The target is the phage small terminase subunit from Providencia, possibly a single domain of it.

Target sequence: MADEVFTRTLVWHIDAGLYTEALHMAEYAIQFNLPLPDNYNRTLATVLVDEICDWSLAVKASGKEDEVTASLDDLLKLERITAQSDMPDGARAKLYKVIGLTLKNDDKQQTLALEYLQKAILIDKDIGVKKELNSYYGQCVSKKTKRLKNSNNRVAPACHGGTAIIKG

Starting nanobody (VHH), numbered sequentially along the chain: QVKLEESGGGLVQAGGSLRLSCAASGSTDGINSTGWFRQAPGKEREFVADIVIIIDQTYYADSVKGRFTIYRDNYKNTVYLQMNSLKPEDTAVYYCNAELLRSEPEYWGQGTQVTVSS

Modelled complex:
Amino acid sequence: MADEVFTRTLVWHIDAGLYTEALHMAEYAIQFNLPLPDNYNRTLATVLVDEICDWSLAVKASGKEDEVTASLDDLLKLERITAQSDMPDGARAKLYKVIGLTLKNDDKQQTLALEYLQKAILIDKDIGVKKELNSYYGQCVSKKTKRLKNSNNRVAPACHGGTAIIKG
Amino acid sequence: QVKLEESGGGLVQAGGSLRLSCAASGSTDGINSTGWFRQAPGKEREFVADIVIIIDQTYYADSVKGRFTIYRDNYKNTVYLQMNSLKPEDTAVYYCNAELLRSEPEYWGQGTQVTVSS
């Protein structure tokens, strides 16, 4: 069927590292509920998340800086187009983890990185982000004392939320 | 909205023990951390201990490590600070603090007095 050719071509774009093109195709496929050639194993949303995020995690673990992985913009699009899709908790937590780890590399996005890592562990306690969260919270606790010096101690901005995150 | 109520303060001789309680009420499902700070007269408020719920991790100021233990009771929405081997330097008002997972202001209790006499 033409629908199977479309979704098969989509998967091949992912395999080729053409994530922006693949996600453009994925938005259409999800909107119109197009089937995968192999409906038996996973939904399209789950396959997209698994394939894109597993590769990103493998590259991060190996340290190979030349490998092409999904950009932050592509990962955020993946989150948006799959937001209403059913998928296993482990897959959704993995997407949040990859987004969070990608944001962590940007000095200006540390608050958002923390939020995504929190979302991941709330869904799957074993997703493997405790060390990253511990680093953020340890730094945040140290800075609470300094904020209180400058206030009447009524209400202060939460150090693990809002627009500013503290770097070590 | 979250309300924090401290209890368990009092007068104790040096070397003694006290257990402080911080009971949370209201919209408590979003609390990520609960901790203790203290302020002696004429001094700045200082960090004592904290527990971060989603990673089940505790943190302590160097001055209290080995003497104080923070822990929580999930069913009671209550965090405890067990204070052992108390010293006159531990004399202060102890404040409970909570932070939520969302980008919301942190919350503070009214404080409970701990006085350690020599």
């Amino acid at each position: 069927m033409a629908d199977e050719v479309f979704t098969r071509t989509l998967v091949w774009h992912i395999d080729a590292g053409l994530y922006t093109e693949a996600l453009h195709m994925a938005e259409y496929a999800i909107q119109f509920n197009l089937p995968l050639p192999d409906n038996y194993n996973r939904t399209l949303a789950t396959v997209l998340v698994d394939e894109i995020c597993d590769w990103s995690l493998a590259v991060k673990a190996s340290g190979k800086e030349d490998e092409v992985t999904a950009s932050l913009d592509d990962l955020l699009k993946l989150e948006r187009i799959t937001a209403q899709s059913d998928m296993p908790d482990g897959a959704r937590a993995k997407l949040y983890k990859v987004i969070g780890l990608t944001l962590k590399n940007d000095d200006k996005q540390q608050t958002l990185a923390l939020e995504y890592l929190q979302k991941a562990i709330l869904i799957d306690k074993d997703i493997g982000v405790k060390k990253e969260l511990n680093s953020y919270y340890g730094q945040c606790v140290s800075k609470k004392t300094k904020r209180l010096k400058n206030s009447n101690n009524r209400v202060a901005p939460a150090c693990h939320g809002g627009t500013a995150i503290i770097k070590g | 909205q979250v309300k924090l109520e401290e209890s368990g303060g009092g007068l104790v001789q040096a070397g003694g023990s006290l257990r402080l309680s911080c009971a949370a009420s209201g919209s408590t499902d979003g609390i990520n951390s609960t901790g203790w700070f203290r302020q002696a007269p004429g001094k700045e408020r200082e960090f004592v201990a904290d527990i971060v719920i989603i990673i089940d991790q505790t943190y302590y100021a160097d001055s209290v490590k080995g003497r104080f233990t923070i822990y929580r009771d999930n069913y009671k929405n209550t965090v405890y600070l067990q204070m052992n081997s108390l010293k006159p330097e531990d004399t202060a008002v102890y404040y409970c603090n909570a932070e939520l997972l969302r980008s919301e202001p942190e919350y503070w209790g009214q404080g409970t007095q701990v006085t350690v006499s020599s």

All structures and outcomes here are computed rather than measured, and each change in binding reflects how a predictive model rates that variant's interface.

The first candidate carries the mutations I54W and Y59W, both in CDR2. In the template, the best design so far, I54 rests against target Q118, I121 and Y137, while Y59 hydrogen-bonds to target N134 and lies over Y137 and G138. The candidate scores far below the template. No reliable binding arrangement emerges. The bulky indole rings may crowd the helical surface, but either mutation could be responsible.

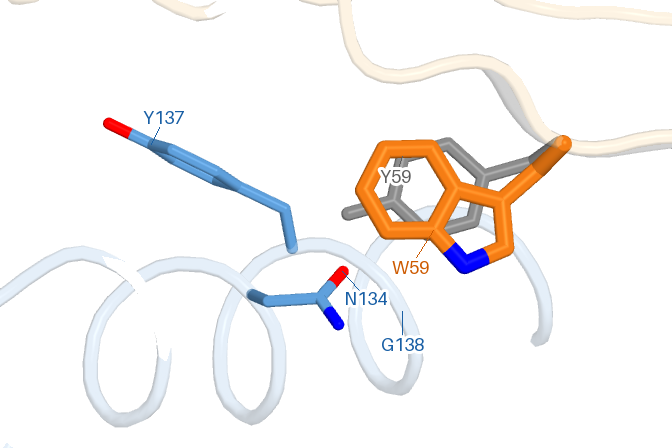
Y59W, with the variant overlaid on the earlier pose, near target N134, Y137 and G138; old side chains are gray, new ones orange and target residues blue. Dashes in these pictures mark polar contacts in a single prediction; some don't hold up in repeat predictions, and the text doesn't count them.

Next come I55L in CDR2 and L101I in CDR3. I55 sits among target K130, L133, N134 and Y137, and L101 meets target Q118 and L122. This pair underperforms badly in silico, and the model cannot place the nanobody with confidence. Both swaps keep size and hydrophobicity while moving a branch point, so side-chain shape may matter at one or both sites.

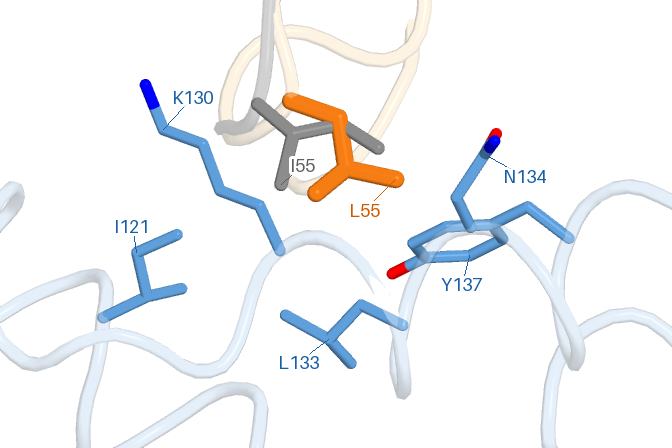
I55L beside target I121, K130, L133, N134 and Y137.

L101I returns, now with P105E in CDR3. L101 touches target Q118 and L122, whereas P105 has no consistent partner. The candidate scores level with the template, which stays. I101 keeps the leucine's contacts and E105 forms a salt bridge with target K167, though binder I54 loses target Q118. Isoleucine appears acceptable at 101, which casts suspicion on I55L in the previous candidate without isolating it.

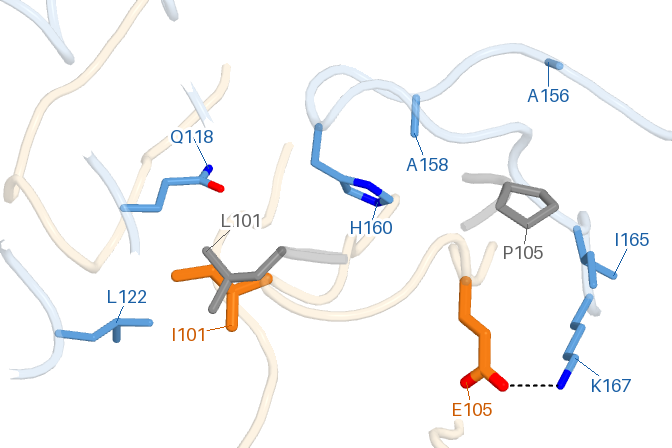
L101I and P105E, with target residues including Q118, L122, H160 and K167.

L101T alone alters the CDR3 leucine that leans on target Q118 and L122. It scores far below the template and yields no dependable pose. Threonine is branched like isoleucine but is shorter and carries a hydroxyl, so the likely problem is too little nonpolar surface to cover target L122.

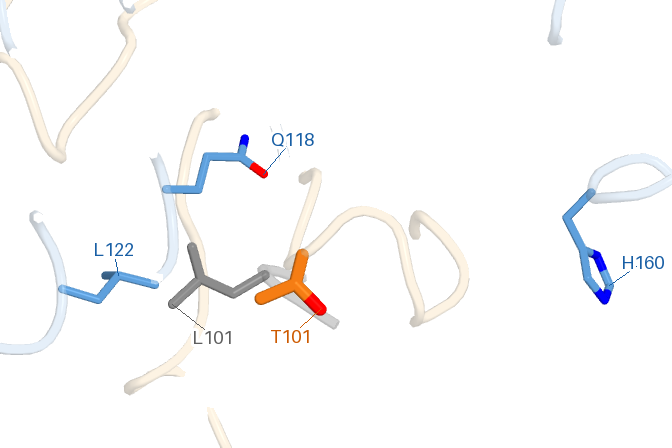
L101T near target Q118, L122 and H160.

The next candidate combines Q57N in CDR2 with L101T. Q57 lies against target N134, and L101 against target Q118 and L122. It underperforms the template by a wide margin in silico, again without a credible pose. L101T is enough to produce that result, so little can be learned about shortening the amide at 57.

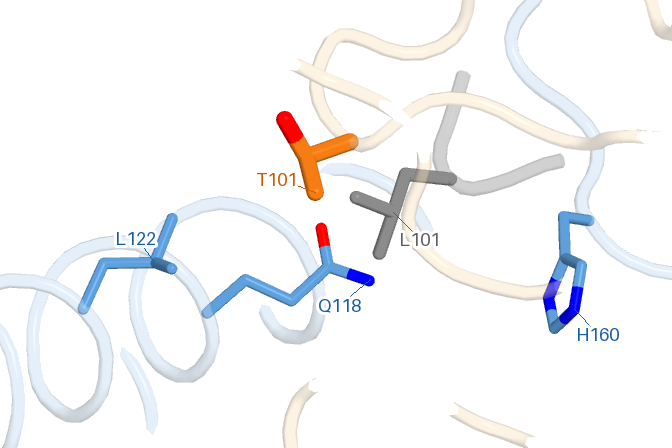
L101T in the double mutant, with target Q118, L122 and H160.

R102S shortens a CDR3 arginine that only grazes target H160. The score is essentially unchanged, and the template is kept. S102 brushes target G161 as the nanobody repositions. Framework F47 gains target T145, while the salt bridges from binder D50 to target K144 and binder E106 to target R147 disappear. Neither the arginine nor those bridges seem essential.

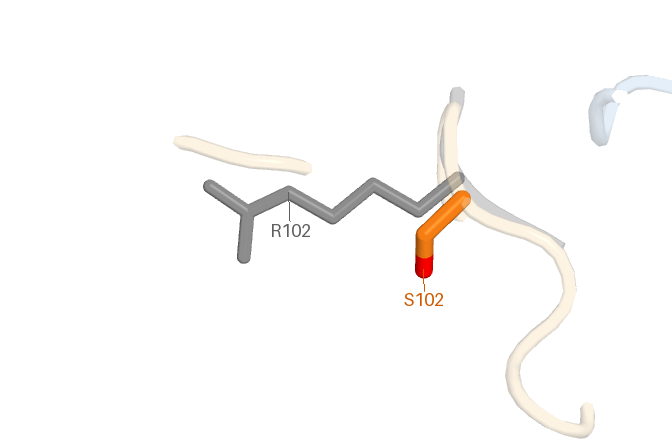
R102S, with no target residue near enough to be drawn.

I54L in CDR2 is paired with S103T in CDR3. I54 contacts target Q118, I121 and Y137, and S103 just reaches target G161. This candidate ties with the template and is not carried forward. In an adjusted pose, L54 trades target Y137 for L122, and T103 meets target G162, T163 and A164. Binder E99 loses its salt bridge to target K144, and binder L101 loses target Q118. Position 54 seems to accept another aliphatic residue of the same size, at least alongside T103.

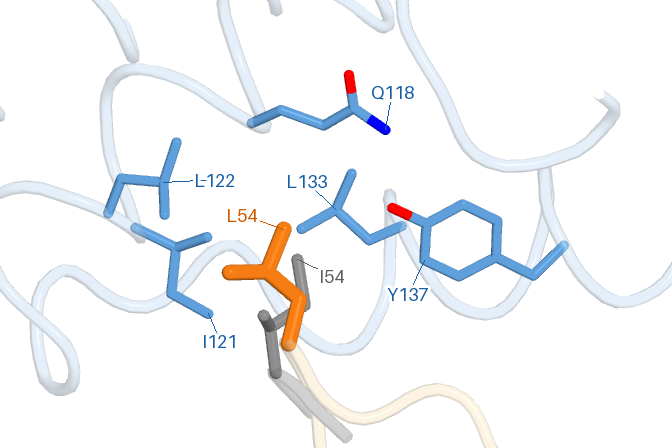
I54L among target Q118, I121, L122, L133 and Y137.

N32D in CDR1 comes with R102F in CDR3. N32 hydrogen-bonds to target Y137, and R102 has only its marginal contact with target H160. The candidate outperforms the template in silico and replaces it. D32 hydrogen-bonds to both target Q118 and Y137 and nestles against the tyrosine. F102 lies across target E115, Q118, K119 and L122, with a backbone hydrogen bond to Q118. A phenyl ring plausibly suits the leucine and the hydrocarbon stems of the polar residues on this helix, while a carboxylate is a good hydrogen-bond acceptor. This comparison cannot divide the credit.

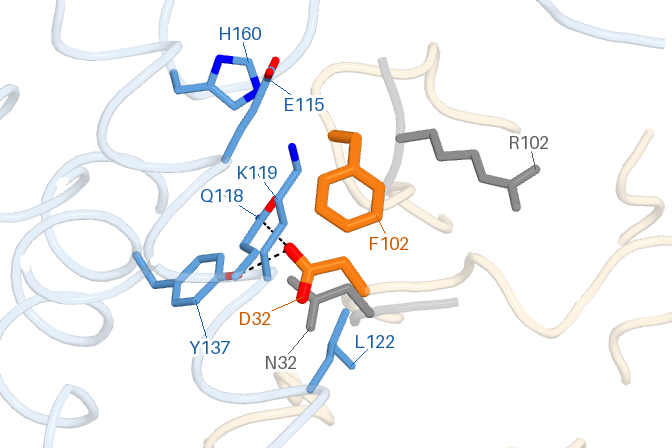
R102F and N32D with target E115, Q118, K119, L122, Y137 and H160.

On the new template, S33M in CDR1 is combined with I55H in CDR2. S33 scarcely reaches target K144, while I55 fits among target K130, L133, N134 and Y137. The pair scores below the template. M33 contacts target Y137 and C159. H55 hydrogen-bonds to target N134 and keeps Y137, but gives up K130 and L133. Binder Y59 loses its own bond to target N134, and binder L101 loses target L122. Reduced nonpolar contact at 55 is a possible cause, although the methionine may contribute.

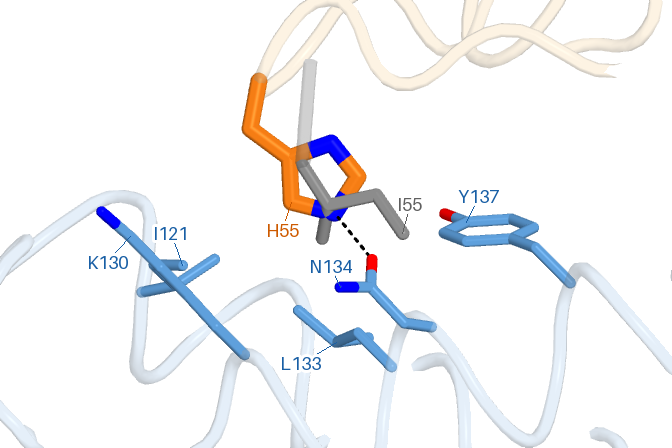
I55H beside target I121, K130, L133, N134 and Y137.

S33T adds a methyl group to the same CDR1 serine at the fringe of target K144. It scores above the template and becomes the new one, joining D32 and F102. T33 makes only glancing contact with target Y137, and framework F37 loses target L148. The contacts do not explain the gain; the branched side chain may help steady CDR1.

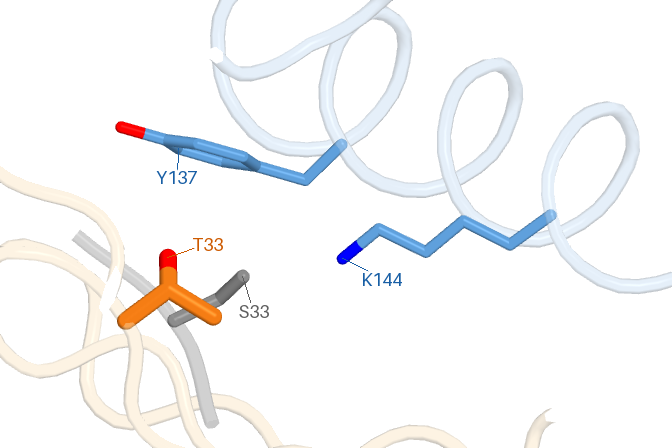
S33T near target Y137 and K144.

F102R restores the original CDR3 arginine in place of the ring that covers target E115, Q118, K119 and L122. The reversion underperforms in silico. R102 merely skims target E115, Q118 and K119. The hydrogen bonds from binder D32 to target Q118 and binder S103 to target E115 vanish, though binder L100 gains a backbone bond to target H160. This isolates a benefit of phenylalanine, which probably both covers the helix and holds neighboring polar groups in position.

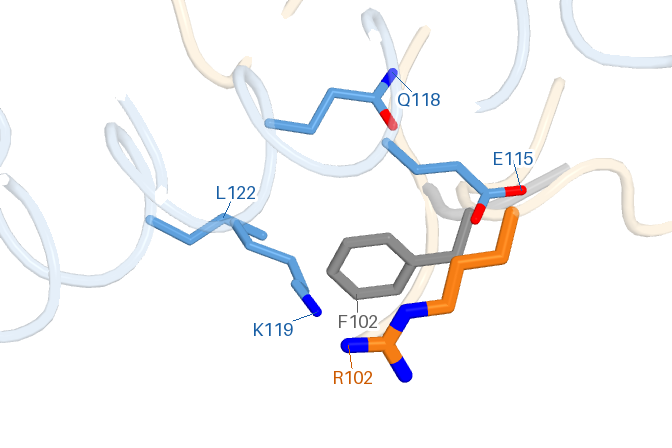
F102R facing target E115, Q118, K119 and L122.

E106H changes a CDR3 glutamate that has no persistent target contact in the current template. The candidate scores on a par with the template and is set aside. The pose moves, and H106 hydrogen-bonds to the backbone of target A156 and G162, touches P157, A158 and A164, and pairs backbone to backbone with T163 and I165. Binder P105 and Y107 reach target I165, and framework W108 reaches target V155. These partners all lie in the target's C-terminal tail, which may be too mobile for added contact to improve predicted binding.

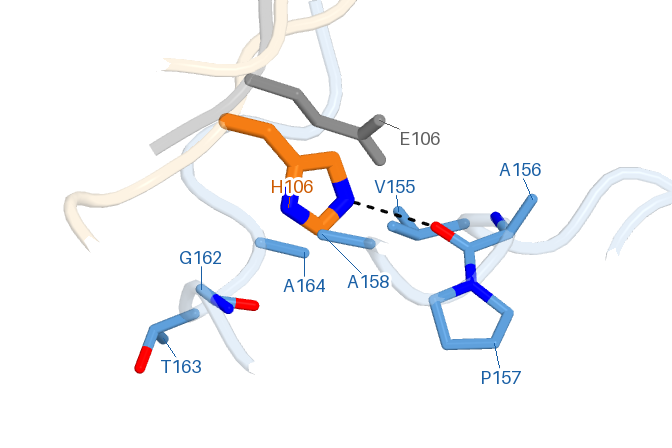
E106H along target V155 to A158 and G162 to A164.

Q57L in CDR2 accompanies E106Q in CDR3. Q57 now only brushes target N134, and E106 has no regular partner. The result is a score far below the template's. L57 settles against target N134, while Q106 hydrogen-bonds to the backbone of target P157 and touches A164. These contacts do not account for the drop. Since histidine is tolerated at 106, leucine beside the polar N134 is a reasonable suspect, but neither mutation is tested alone.

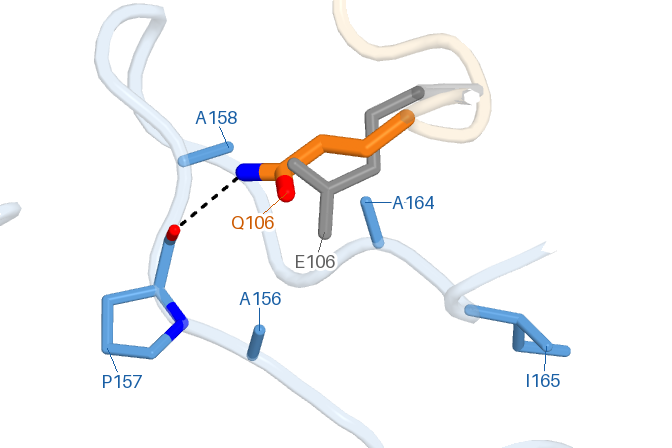
E106Q, with the old binder overlaid on the new pose, near target A156, P157, A158, A164 and I165.

D32Q lengthens and neutralizes the CDR1 aspartate that hydrogen-bonds to target Q118 and Y137. This candidate underperforms the template in silico. Q32 keeps both bonds, but the nanobody sits differently: binder I54 loses target I121 and L122, and binder F102 no longer rests on target Q118. Binder F37 and Q57 pick up target L148 and N134, respectively. The longer side chain probably preserves its bonds at the expense of nearby packing, though the lost charge could also matter.

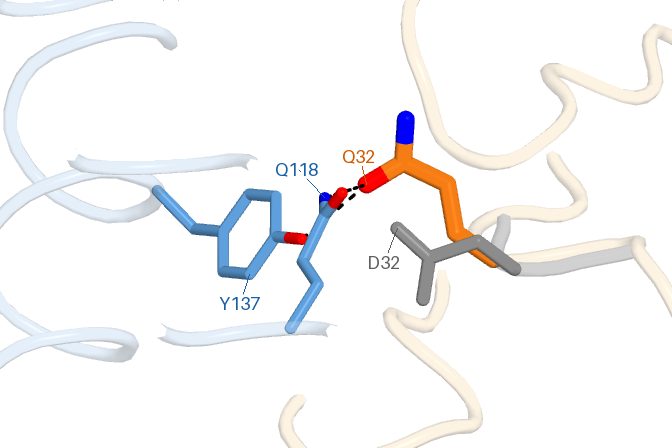
D32Q with target Q118 and Y137.

D50S replaces the CDR2 aspartate that forms a salt bridge with target K144. The score holds roughly steady, and the template remains. The nanobody shifts, leaving S50 in faint contact with target V141. The bridge appears dispensable, perhaps because binder E99 also pairs with that lysine in the template.

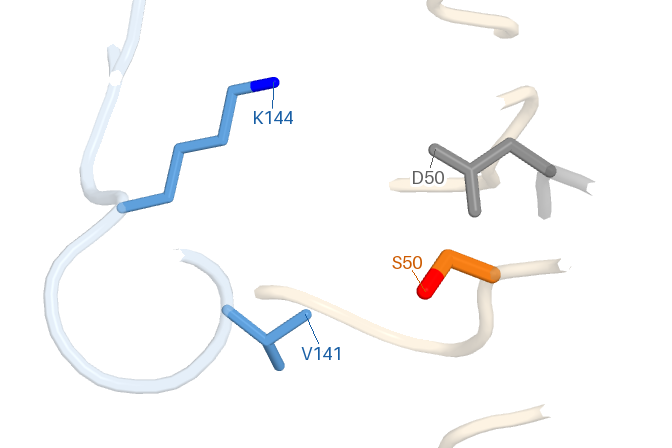
D50S near target V141 and K144.

I54D alters the CDR2 isoleucine that now lies against target Q118, I121 and L122. It scores far below the template, and no trustworthy complex is predicted. Placing a carboxylate against I121 and L122 would strip away its water without offering a partner there. Together with the tolerated leucine, this suggests that position 54 needs a nonpolar side chain.

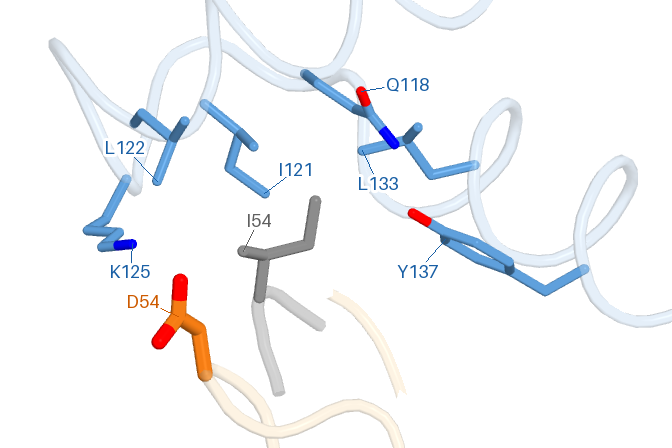
I54D, with the variant overlaid on the earlier pose, near target Q118, I121, L122, K125, L133 and Y137.

Y59S removes the CDR2 ring that hydrogen-bonds to target N134 and covers Y137, G138 and V141. The candidate performs about as well as the template in silico and is not adopted. S59 has no lasting contact, and the nanobody resettles. Binder F37 gains target T145, binder I54 gains target Y137, and framework R45 bonds to the backbone of target K144. Meanwhile binder D32 loses its bond to target Q118, and binder F47 and D50 lose target K144. The rearrangement may compensate for the missing tyrosine.

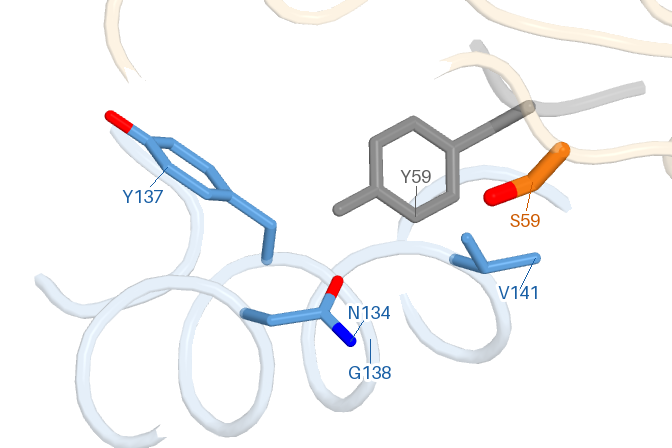
Y59S beside target N134, Y137, G138 and V141.

The best design overall carries N32D, S33T and R102F. It scores far above the starting nanobody, and its predicted interface is moderately confident.

Final sequence: QVKLEESGGGLVQAGGSLRLSCAASGSTDGIDTTGWFRQAPGKEREFVADIVIIIDQTYYADSVKGRFTIYRDNYKNTVYLQMNSLKPEDTAVYYCNAELLFSEPEYWGQGTQVTVSS

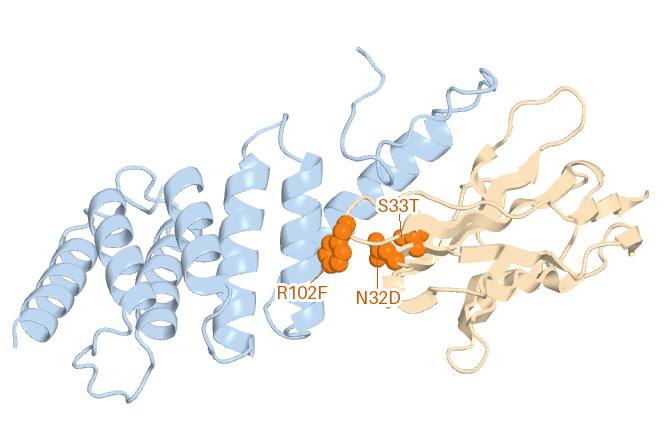
The whole final complex, with the target pale blue, the binder pale orange and side chains that differ from the start shown as orange spheres.

The predictions favor, above all, nonpolar coverage of the target helix bearing E115, Q118, K119, I121 and L122. On the binder, that means phenylalanine at 102 and leucine or isoleucine at 54 and 101. Aspartate at 54 and threonine at 101 each cause a large loss in predicted binding, and arginine at 102 a plain one.

Around target Y137, the predictions prefer a short aspartate to glutamine at binder position 32, where it links target Q118 and Y137, and threonine to serine at 33, for reasons that remain unclear. Isoleucine is the safest choice at 55, facing target K130, L133, N134 and Y137, although its replacements appear only in double mutants. The same caveat applies to avoiding tryptophan at 54 and 59 and leucine at 57.

Binder D50 and Y59 can each become serine with little predicted cost, and extra contact with the target's tail brings no clear gain. The modelled interface favors well-fitted hydrophobic side chains on the target's helices, supported by hydrogen bonds that leave that fit undisturbed.